The site considered here, on a bacterial archease domain-containing protein, is made of a short stretch of helix and several loops, with apolar and charged side chains lying close together. A nanobody (VHH) that covers such a surface displaces water from both kinds of group, and must offer each something in return. All structures and outcomes below are computed, with effects on binding estimated by a model rather than measured.

Target sequence: MKSYKILDHTADIGIEVCGKTKKEALANTVEAMFDLIADSENISVVQEKHLTITGADTADMLINLLREALYLFHADAWLCKRCEILELNDEKVAARVFGEPYAAKKHQLKMEIKAVTYHTLKIERVEKGWRARVIFDV

Starting nanobody: QVQLVESGGGLVQAGGSLRLSCAASGSVSISFLSGWYRQAPGKQRELVAAILFPKHIEYADSVKGRFTLSRDNAKNTVYLQMNSLKPEDTAVYYCNVNSRGQYWGQGTQVTVSS

This is the structural model for those sequences.
């Protein structure tokens, strides 16, 4: 007999995102995260924001980029429709994100993403480009 | 499946007040996105008020200044205080919560007599 009981907890959601280039894989991952949050069809490009992200390697920069974009939603209720990577090197990602503030009359949210996790985080070269794998806490 | 319970509706004279409550079951949390919609006979359901974590609150123009949305996270309950009620506010009011999916209450009737 064990002295404890395992409880159900929030299930994680993972995505796999591809791009023809490393830049495209990063951008597509940001866009996919927001498509989980809201129906991207209903998000208009009304505003843009500039993000500069540093990290120890590409995977670290990917998670930091996703966390910054998610922070825009958590802090400012800002929904991202599209992402463009302007610069990507060994130390830095510079990106533009396009979207608009959340409006209850316009946007239907699909799920809450509480955090982007390091669990099995990966971005790697594959035969036809680049592949990112990310797990979210929801 | 009904995991939201609305209460507080009823009949009230114009100018009066009502307080709606929506209590969510433990498996459905009101903390991310919750609020109220309403539907009058023959009309489409419309937003009344919604709150998105942590503090983003939106009201329909027709209720701004008269209705106040609030919530009690400890009780897992969202409230709509309705003051200065008008006959035009007559509708079925539905609680709406987004928590790993979208949930709707069964609705509570609010009738404002002139």

Residues are numbered sequentially along each chain, not by an antibody scheme. Every mutation is made in the nanobody, on the best design so far, called the template.

## Trial 1: Phe32 to Lys

Phe32, in CDR1, rests against the target's Phe73, Leu109, Met111 and Glu112. With Lys in its place, the binder is predicted to underperform the template. The variant has no reliable modelled pose, so its contacts are unknown. A charged amine is probably a poor substitute for an aromatic ring among mostly apolar neighbours.

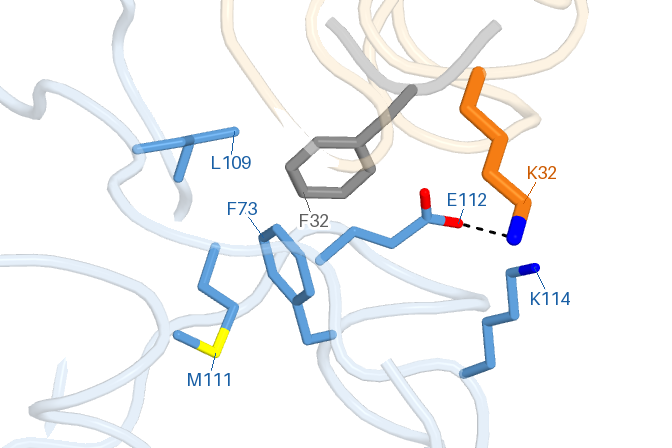
Phe32 to Lys near target Phe73, Leu109, Met111 and Glu112, with the old side chain gray, the new one orange and target residues blue. Here and below, any dashes link polar atoms that lie close in one sampled model; the text counts only contacts that most of the models share.

## Trial 2: Leu33 to Phe

Leu33, also in CDR1, contacts the target's Tyr102 and Leu109. Changing it to Phe does essentially nothing to predicted binding. The model cannot place this variant with confidence, so no structural explanation is available, and the template keeps Leu.

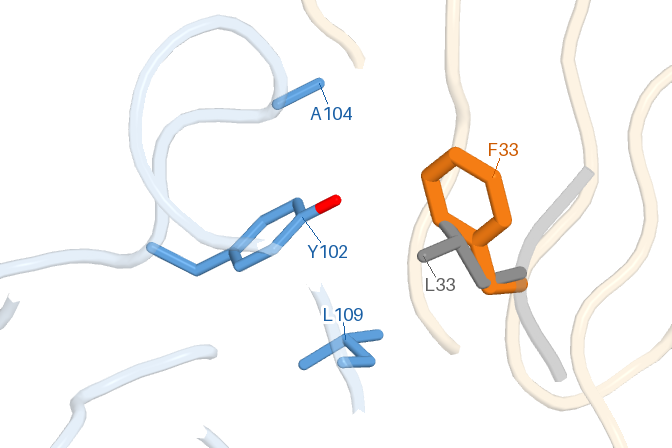
Leu33 to Phe, with target Tyr102, Ala104 and Leu109.

## Trial 3: Glu58 to Leu, Arg100 to Met

Glu58 in CDR2 lies against the target's Ala103 and Ala104 and hydrogen-bonds to the Ala104 backbone. Arg100 in CDR3 touches the target's Thr10. When they become Leu and Met, predicted binding moves downward. The pose is uncertain. Leu cannot form the side-chain hydrogen bond that Glu makes, which may matter, but the two mutations cannot be separated.

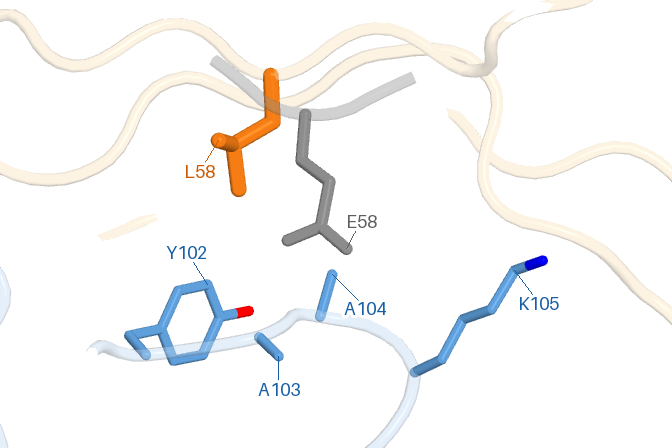
Glu58 to Leu, beside target residues Tyr102 to Lys105.

## Trial 4: Arg100 to Ile, Gly101 to Ser

Here Arg100, the contact with target Thr10, becomes Ile, and Gly101, which has no stable partner, becomes Ser. Versus the template, the variant is expected to bind worse, and again no dependable pose emerges. Losing the long, charged Arg could be responsible, as could restricting a flexible Gly in CDR3.

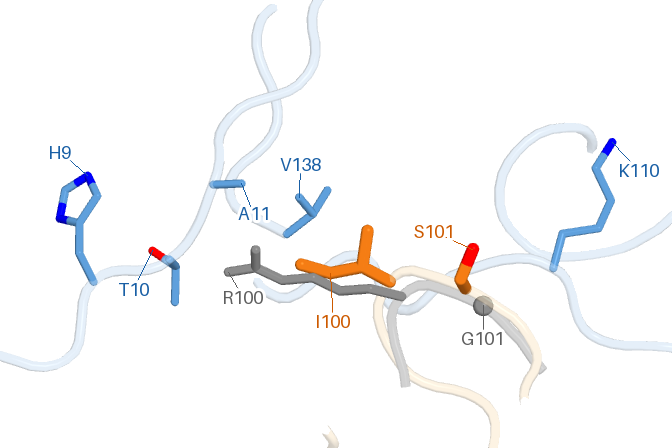
Arg100 to Ile and Gly101 to Ser, with target Thr10, Ala11, Lys110 and Val138.

## Trial 5: Leu33 to Phe, Phe53 to Gly, Lys55 to Phe, Asn98 to Val

Leu33 contacts the target's Tyr102 and Leu109. In CDR2, Phe53 grazes target His74 and Lys55 has no regular partner. In CDR3, Asn98 hydrogen-bonds to the backbone of target Leu109. With all four mutations in place, the binder is predicted to outbind the template by a wide margin, and it becomes the new template.

Val98 packs against the target's Leu109, Lys110 and Met111. Phe33 keeps only the Leu109 contact, while Gly53 and Phe55 make no lasting ones. Elsewhere, the binder's Ser99 forms a backbone-to-backbone hydrogen bond with target Glu112, Arg100 meets target Val138, and framework Asp61 forms a salt bridge with target Lys105. The β-branched Val plausibly favors an extended CDR3 that can lie along the target loop, although no single mutation can be credited.

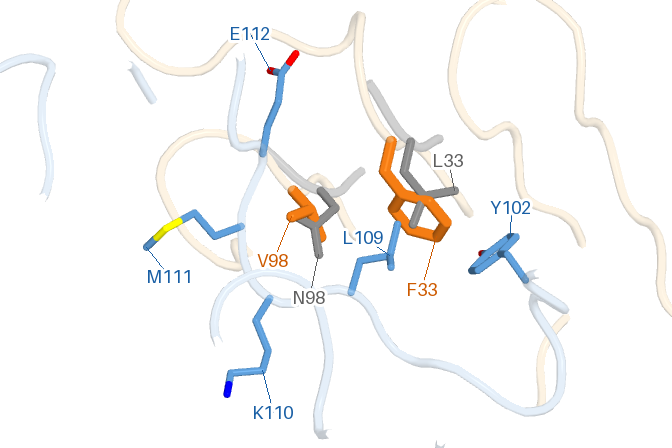
Asn98 to Val and Leu33 to Phe, with target Tyr102 and Leu109 to Glu112.

## Trial 6: Asn96 to Val

Asn96, at the base of CDR3, only brushes the target's Gln108. Replacing it with Val leaves modelled binding essentially unchanged. Val96 has no consistent contact, and the binder's Gln102 trades packing on target Lys110 for a backbone hydrogen bond with it. The light contact of Asn96 seems dispensable here, but the mutation is not carried forward.

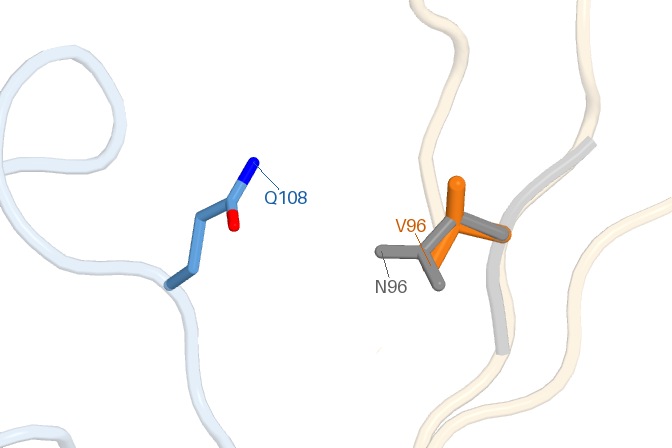
Asn96 to Val, near target Gln108.

## Trial 7: Asn96 to Tyr, Arg100 to Met

Asn96, at the edge of target Gln108, becomes Tyr, while Arg100, resting on target Val138, becomes Met. The predicted trend in binding is downward. Tyr96 hydrogen-bonds to the target's Gln108 and Leu109 backbone, but Met100 only skims Met111 and Val138. The framework residues Leu47 and Asp61 both lose hold of target Lys105. The new hydrogen bonds apparently fail to repay these losses, whichever mutation causes them.

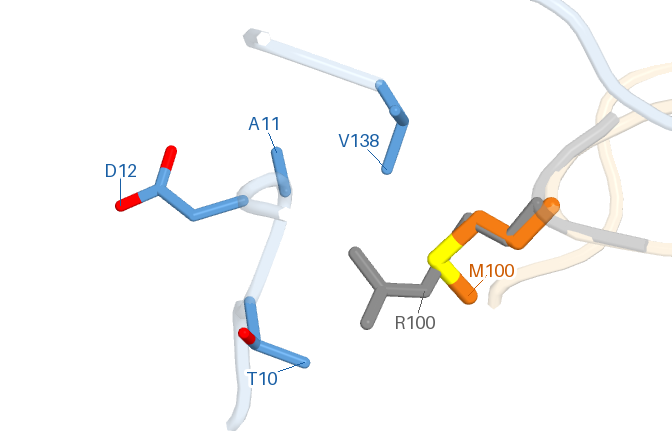
Arg100 to Met, with target Thr10, Ala11, Asp12 and Val138.

## Trial 8: Phe32 to Lys

This mutation returns on the current template, where Phe32 contacts the target's Phe73, Leu109 and Glu112. Versus that template, the Lys variant is predicted to bind far worse. Lys32 forms a salt bridge with Glu112 but leaves Phe73 and Leu109. The binder's Phe33 picks up target Phe73 and Glu112, while its Leu52 loses Phe73. An exposed ion pair competes with water, and probably recovers little of what burying the ring provides.

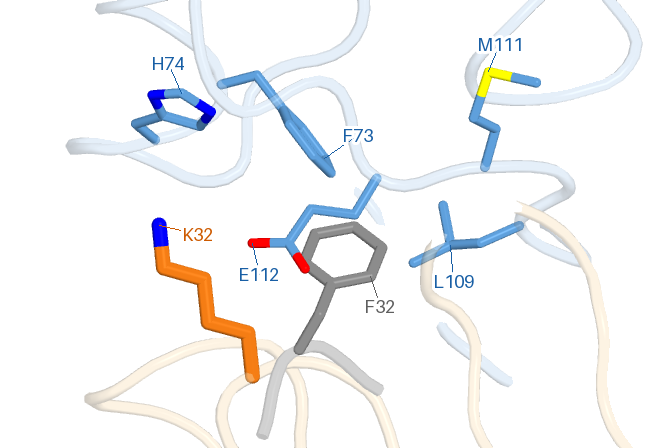
Phe32 to Lys, with target Phe73, His74, Leu109, Met111 and Glu112.

## Trial 9: Gly101 to Ser

Gly101 makes only glancing contact with the target's Lys110. With Ser in place, the binder appears in the model to match the template, which stays as it is. Ser101 touches Lys110 just as lightly, and the binder's Gln102 gains a backbone hydrogen bond to that residue. This tolerance makes Arg100 to Ile the likelier culprit in trial 4, though the template differed there.

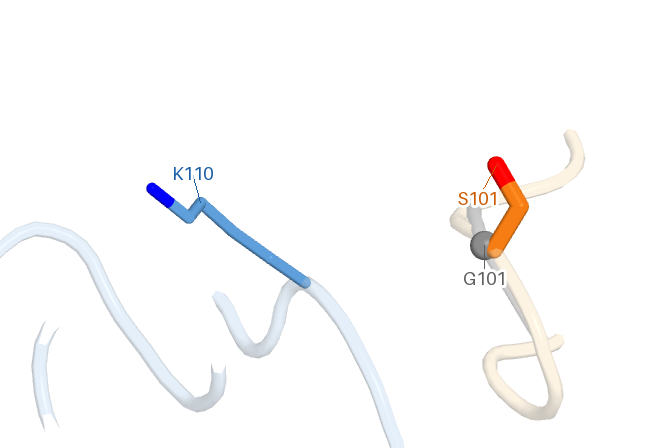
Gly101 to Ser, beside target Lys110.

## Trial 10: Phe33 to Asn

Phe33 leans on the target's Leu109. Changing it to Asn improves predicted binding, and this variant becomes the template. Asn33 packs on the same Leu109, so the contacts do not explain the gain. Since Leu and Phe perform alike in trial 2, the position may simply have little use for a large apolar side chain.

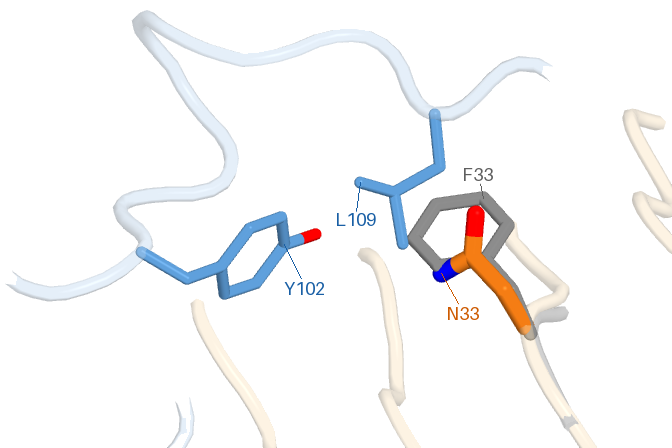
Phe33 to Asn, with target Tyr102 and Leu109.

## Trial 11: Gly53 to Phe, His56 to Asn

In CDR2, Gly53 has no steady partner and His56 lies against the target's Tyr102. Restoring Phe53 while introducing Asn56 moves predicted binding in neither direction, and neither is kept. Both new residues lack persistent contacts. The binder's Phe55 now reaches target Ala75 and Asp76 and its Leu52 reaches Leu109, while its Gln102 stops packing on Lys110. These gains and losses may roughly cancel.

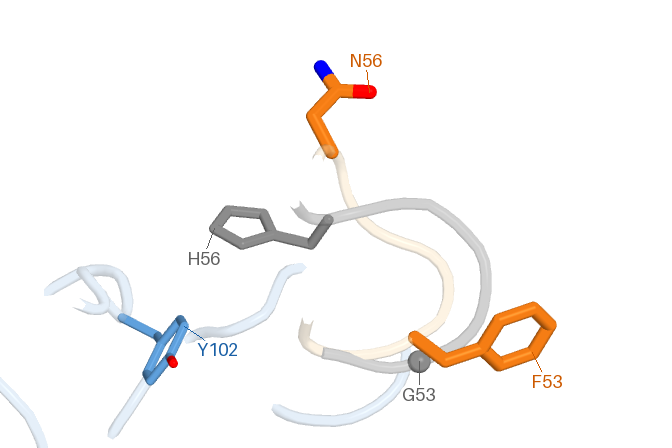
His56 to Asn and Gly53 to Phe, near target Tyr102.

## Trial 12: Gln102 to Asn

Gln102 in CDR3 hydrogen-bonds to the backbone of target Leu109 and packs against Lys110. Versus the template, the Asn variant is expected to bind about equally well. The shorter residue replaces both contacts with a backbone-to-backbone hydrogen bond to Lys110. The exchange seems even, and the template retains Gln.

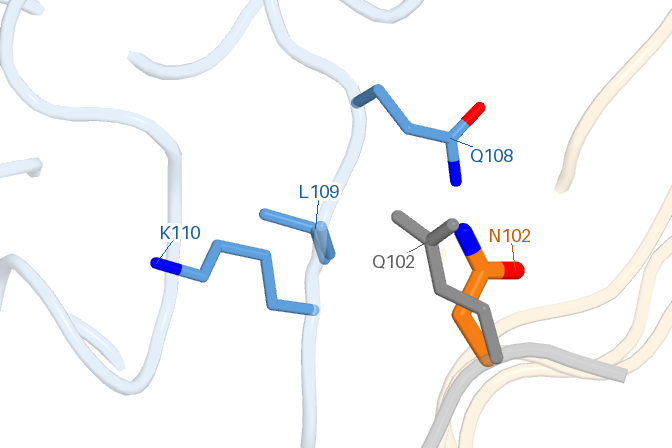
Gln102 to Asn, with target Gln108, Leu109 and Lys110.

## Trial 13: Ser34 to Ala

Ser34 in CDR1 makes no sustained contact with the target. With Ala in place, the binder is predicted to match the template, so Ser stays. Ala34 also stands clear of the target, which probably explains the indifference. The binder's Arg100 gains a hydrogen bond to the backbone of target Ala11, without evident benefit.

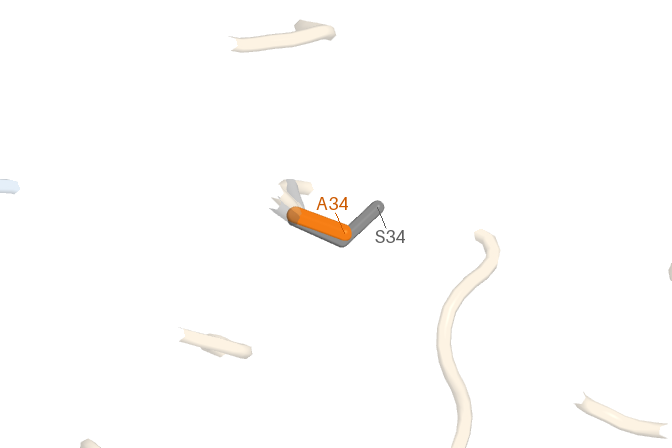
Ser34 to Ala, with no target residue close enough to be drawn.

## Trial 14: Asn33 to Ile, Arg100 to Glu

Asn33 touches the target's Leu109, and Arg100 its Val138. Changing them to Ile and Glu sharply reduces predicted binding.

The pose shifts. Ile33 takes over the target's Phe73, Leu109 and Glu112, while the binder's Phe32 loses the first two and Leu47 leaves target Lys105. Glu100 only grazes target Lys110, Met111 and Val138. New contacts from the binder's Tyr37, Pro54 and Phe55, to target Tyr102, His74 and Tyr71 respectively, do not appear to compensate. Ile may displace Phe32, and Glu may be repelled by the carboxylate of Val138, the last residue of the target chain. Either or both could contribute.

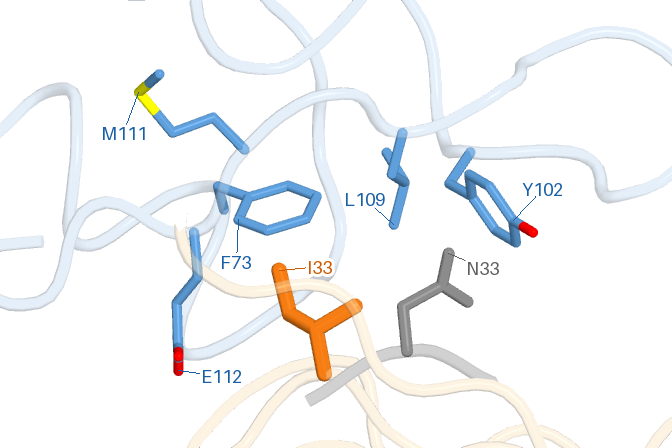
Asn33 to Ile, with target Phe73, Tyr102, Leu109, Met111 and Glu112.

## Trial 15: Phe32 to Arg, Gln102 to Leu

Phe32 covers the target's Phe73, Leu109 and Glu112, and Gln102 engages the Leu109 backbone and Lys110. With Arg and Leu substituted, computed binding heads steeply downward. Arg32 keeps only a salt bridge to Glu112, and Leu102 rests on target Gln108 with no hydrogen bond. The binder's His56 also loses target Tyr102, and its Asn96 loses a hydrogen bond to Gln108. The resemblance to trial 8 points to the missing ring, although Leu102 may add to the cost.

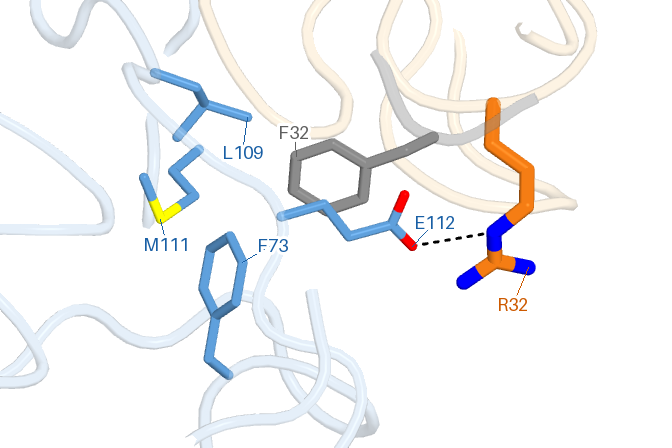
Phe32 to Arg, with target Phe73, Leu109, Met111 and Glu112.

## Trial 16: His56 to Pro, Gln102 to Asn

His56 contacts the target's Tyr102, and Gln102 its Leu109 backbone and Lys110. Versus the template, the variant with Pro56 and Asn102 is predicted to bind better, and both mutations are kept.

Asn102 makes the backbone hydrogen bond to Lys110 seen in trial 12. Pro56 has no steady contact, but neighbouring Phe55 now lies across target Ala75, Asp76 and Ala77. Because Asn102 alone is neutral on this template, the gain probably depends on Pro56, which may stiffen CDR2 and position Phe55. Part of that Phe55 contact appears without benefit in trial 11, so this explanation is tentative.

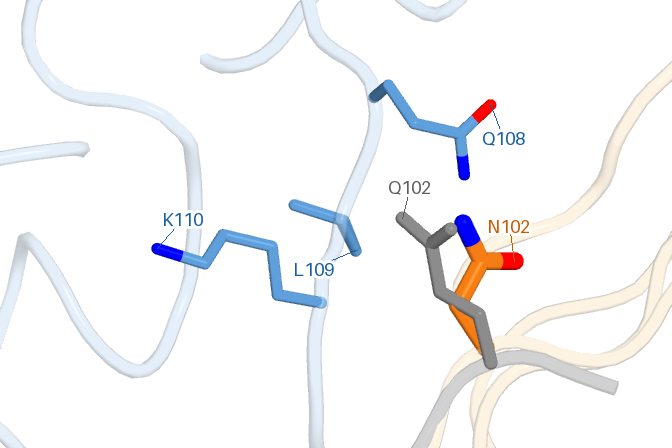
Gln102 to Asn, beside target Gln108, Leu109 and Lys110.

## The resulting design

The trial 16 variant is the best overall, with a confidently modelled interface and far better predicted binding than the starting nanobody. It carries Leu33 to Asn, Phe53 to Gly, Lys55 to Phe, His56 to Pro, Asn98 to Val and Gln102 to Asn.

Final nanobody: QVQLVESGGGLVQAGGSLRLSCAASGSVSISFNSGWYRQAPGKQRELVAAILGPFPIEYADSVKGRFTLSRDNAKNTVYLQMNSLKPEDTAVYYCNVVSRGNYWGQGTQVTVSS

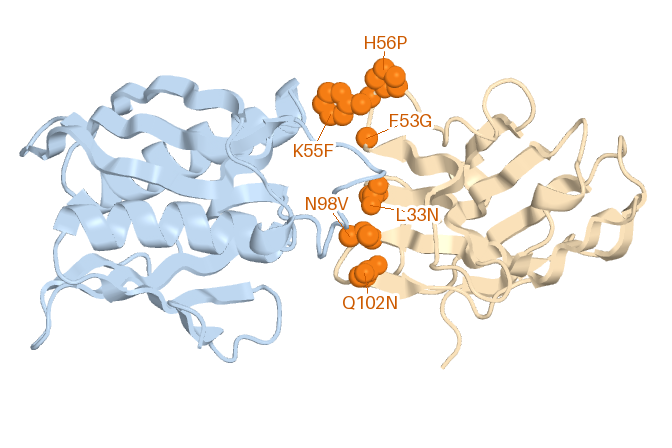
The final complex, with the target pale blue, the binder pale orange and the side chains that differ from the start as orange spheres.

## What the predictions favor

The clearest preference is for apolar cover over the target's Phe73 and Leu109, supplied by the binder's Phe32 with Leu52 alongside. Next to it, the small polar Asn33 is favored over Phe. The best designs lay CDR3 along target Leu109 to Glu112, with an apolar Val98 and backbone hydrogen bonds from Ser99 and Asn102. Arg100 reaches target Ala11 and Val138, and every variant that replaces it fares worse in the predictions, though always with a second mutation.

In CDR2, the predictions favor a rigid Pro56 beside an aromatic Phe55 that covers target Ala75 to Ala77. Glu58 and framework Leu47 hold target Ala103 to Lys105, although neither is tested alone. Binder positions 34, 96 and 101 tolerate the small substitutions tried.

The main things to avoid are a positive charge in place of Phe32, even when it pairs with target Glu112, and changes that pull Phe32 off its patch or the framework away from target Lys105. Added hydrogen bonds or salt bridges are not predicted to help when they come at the expense of that packing.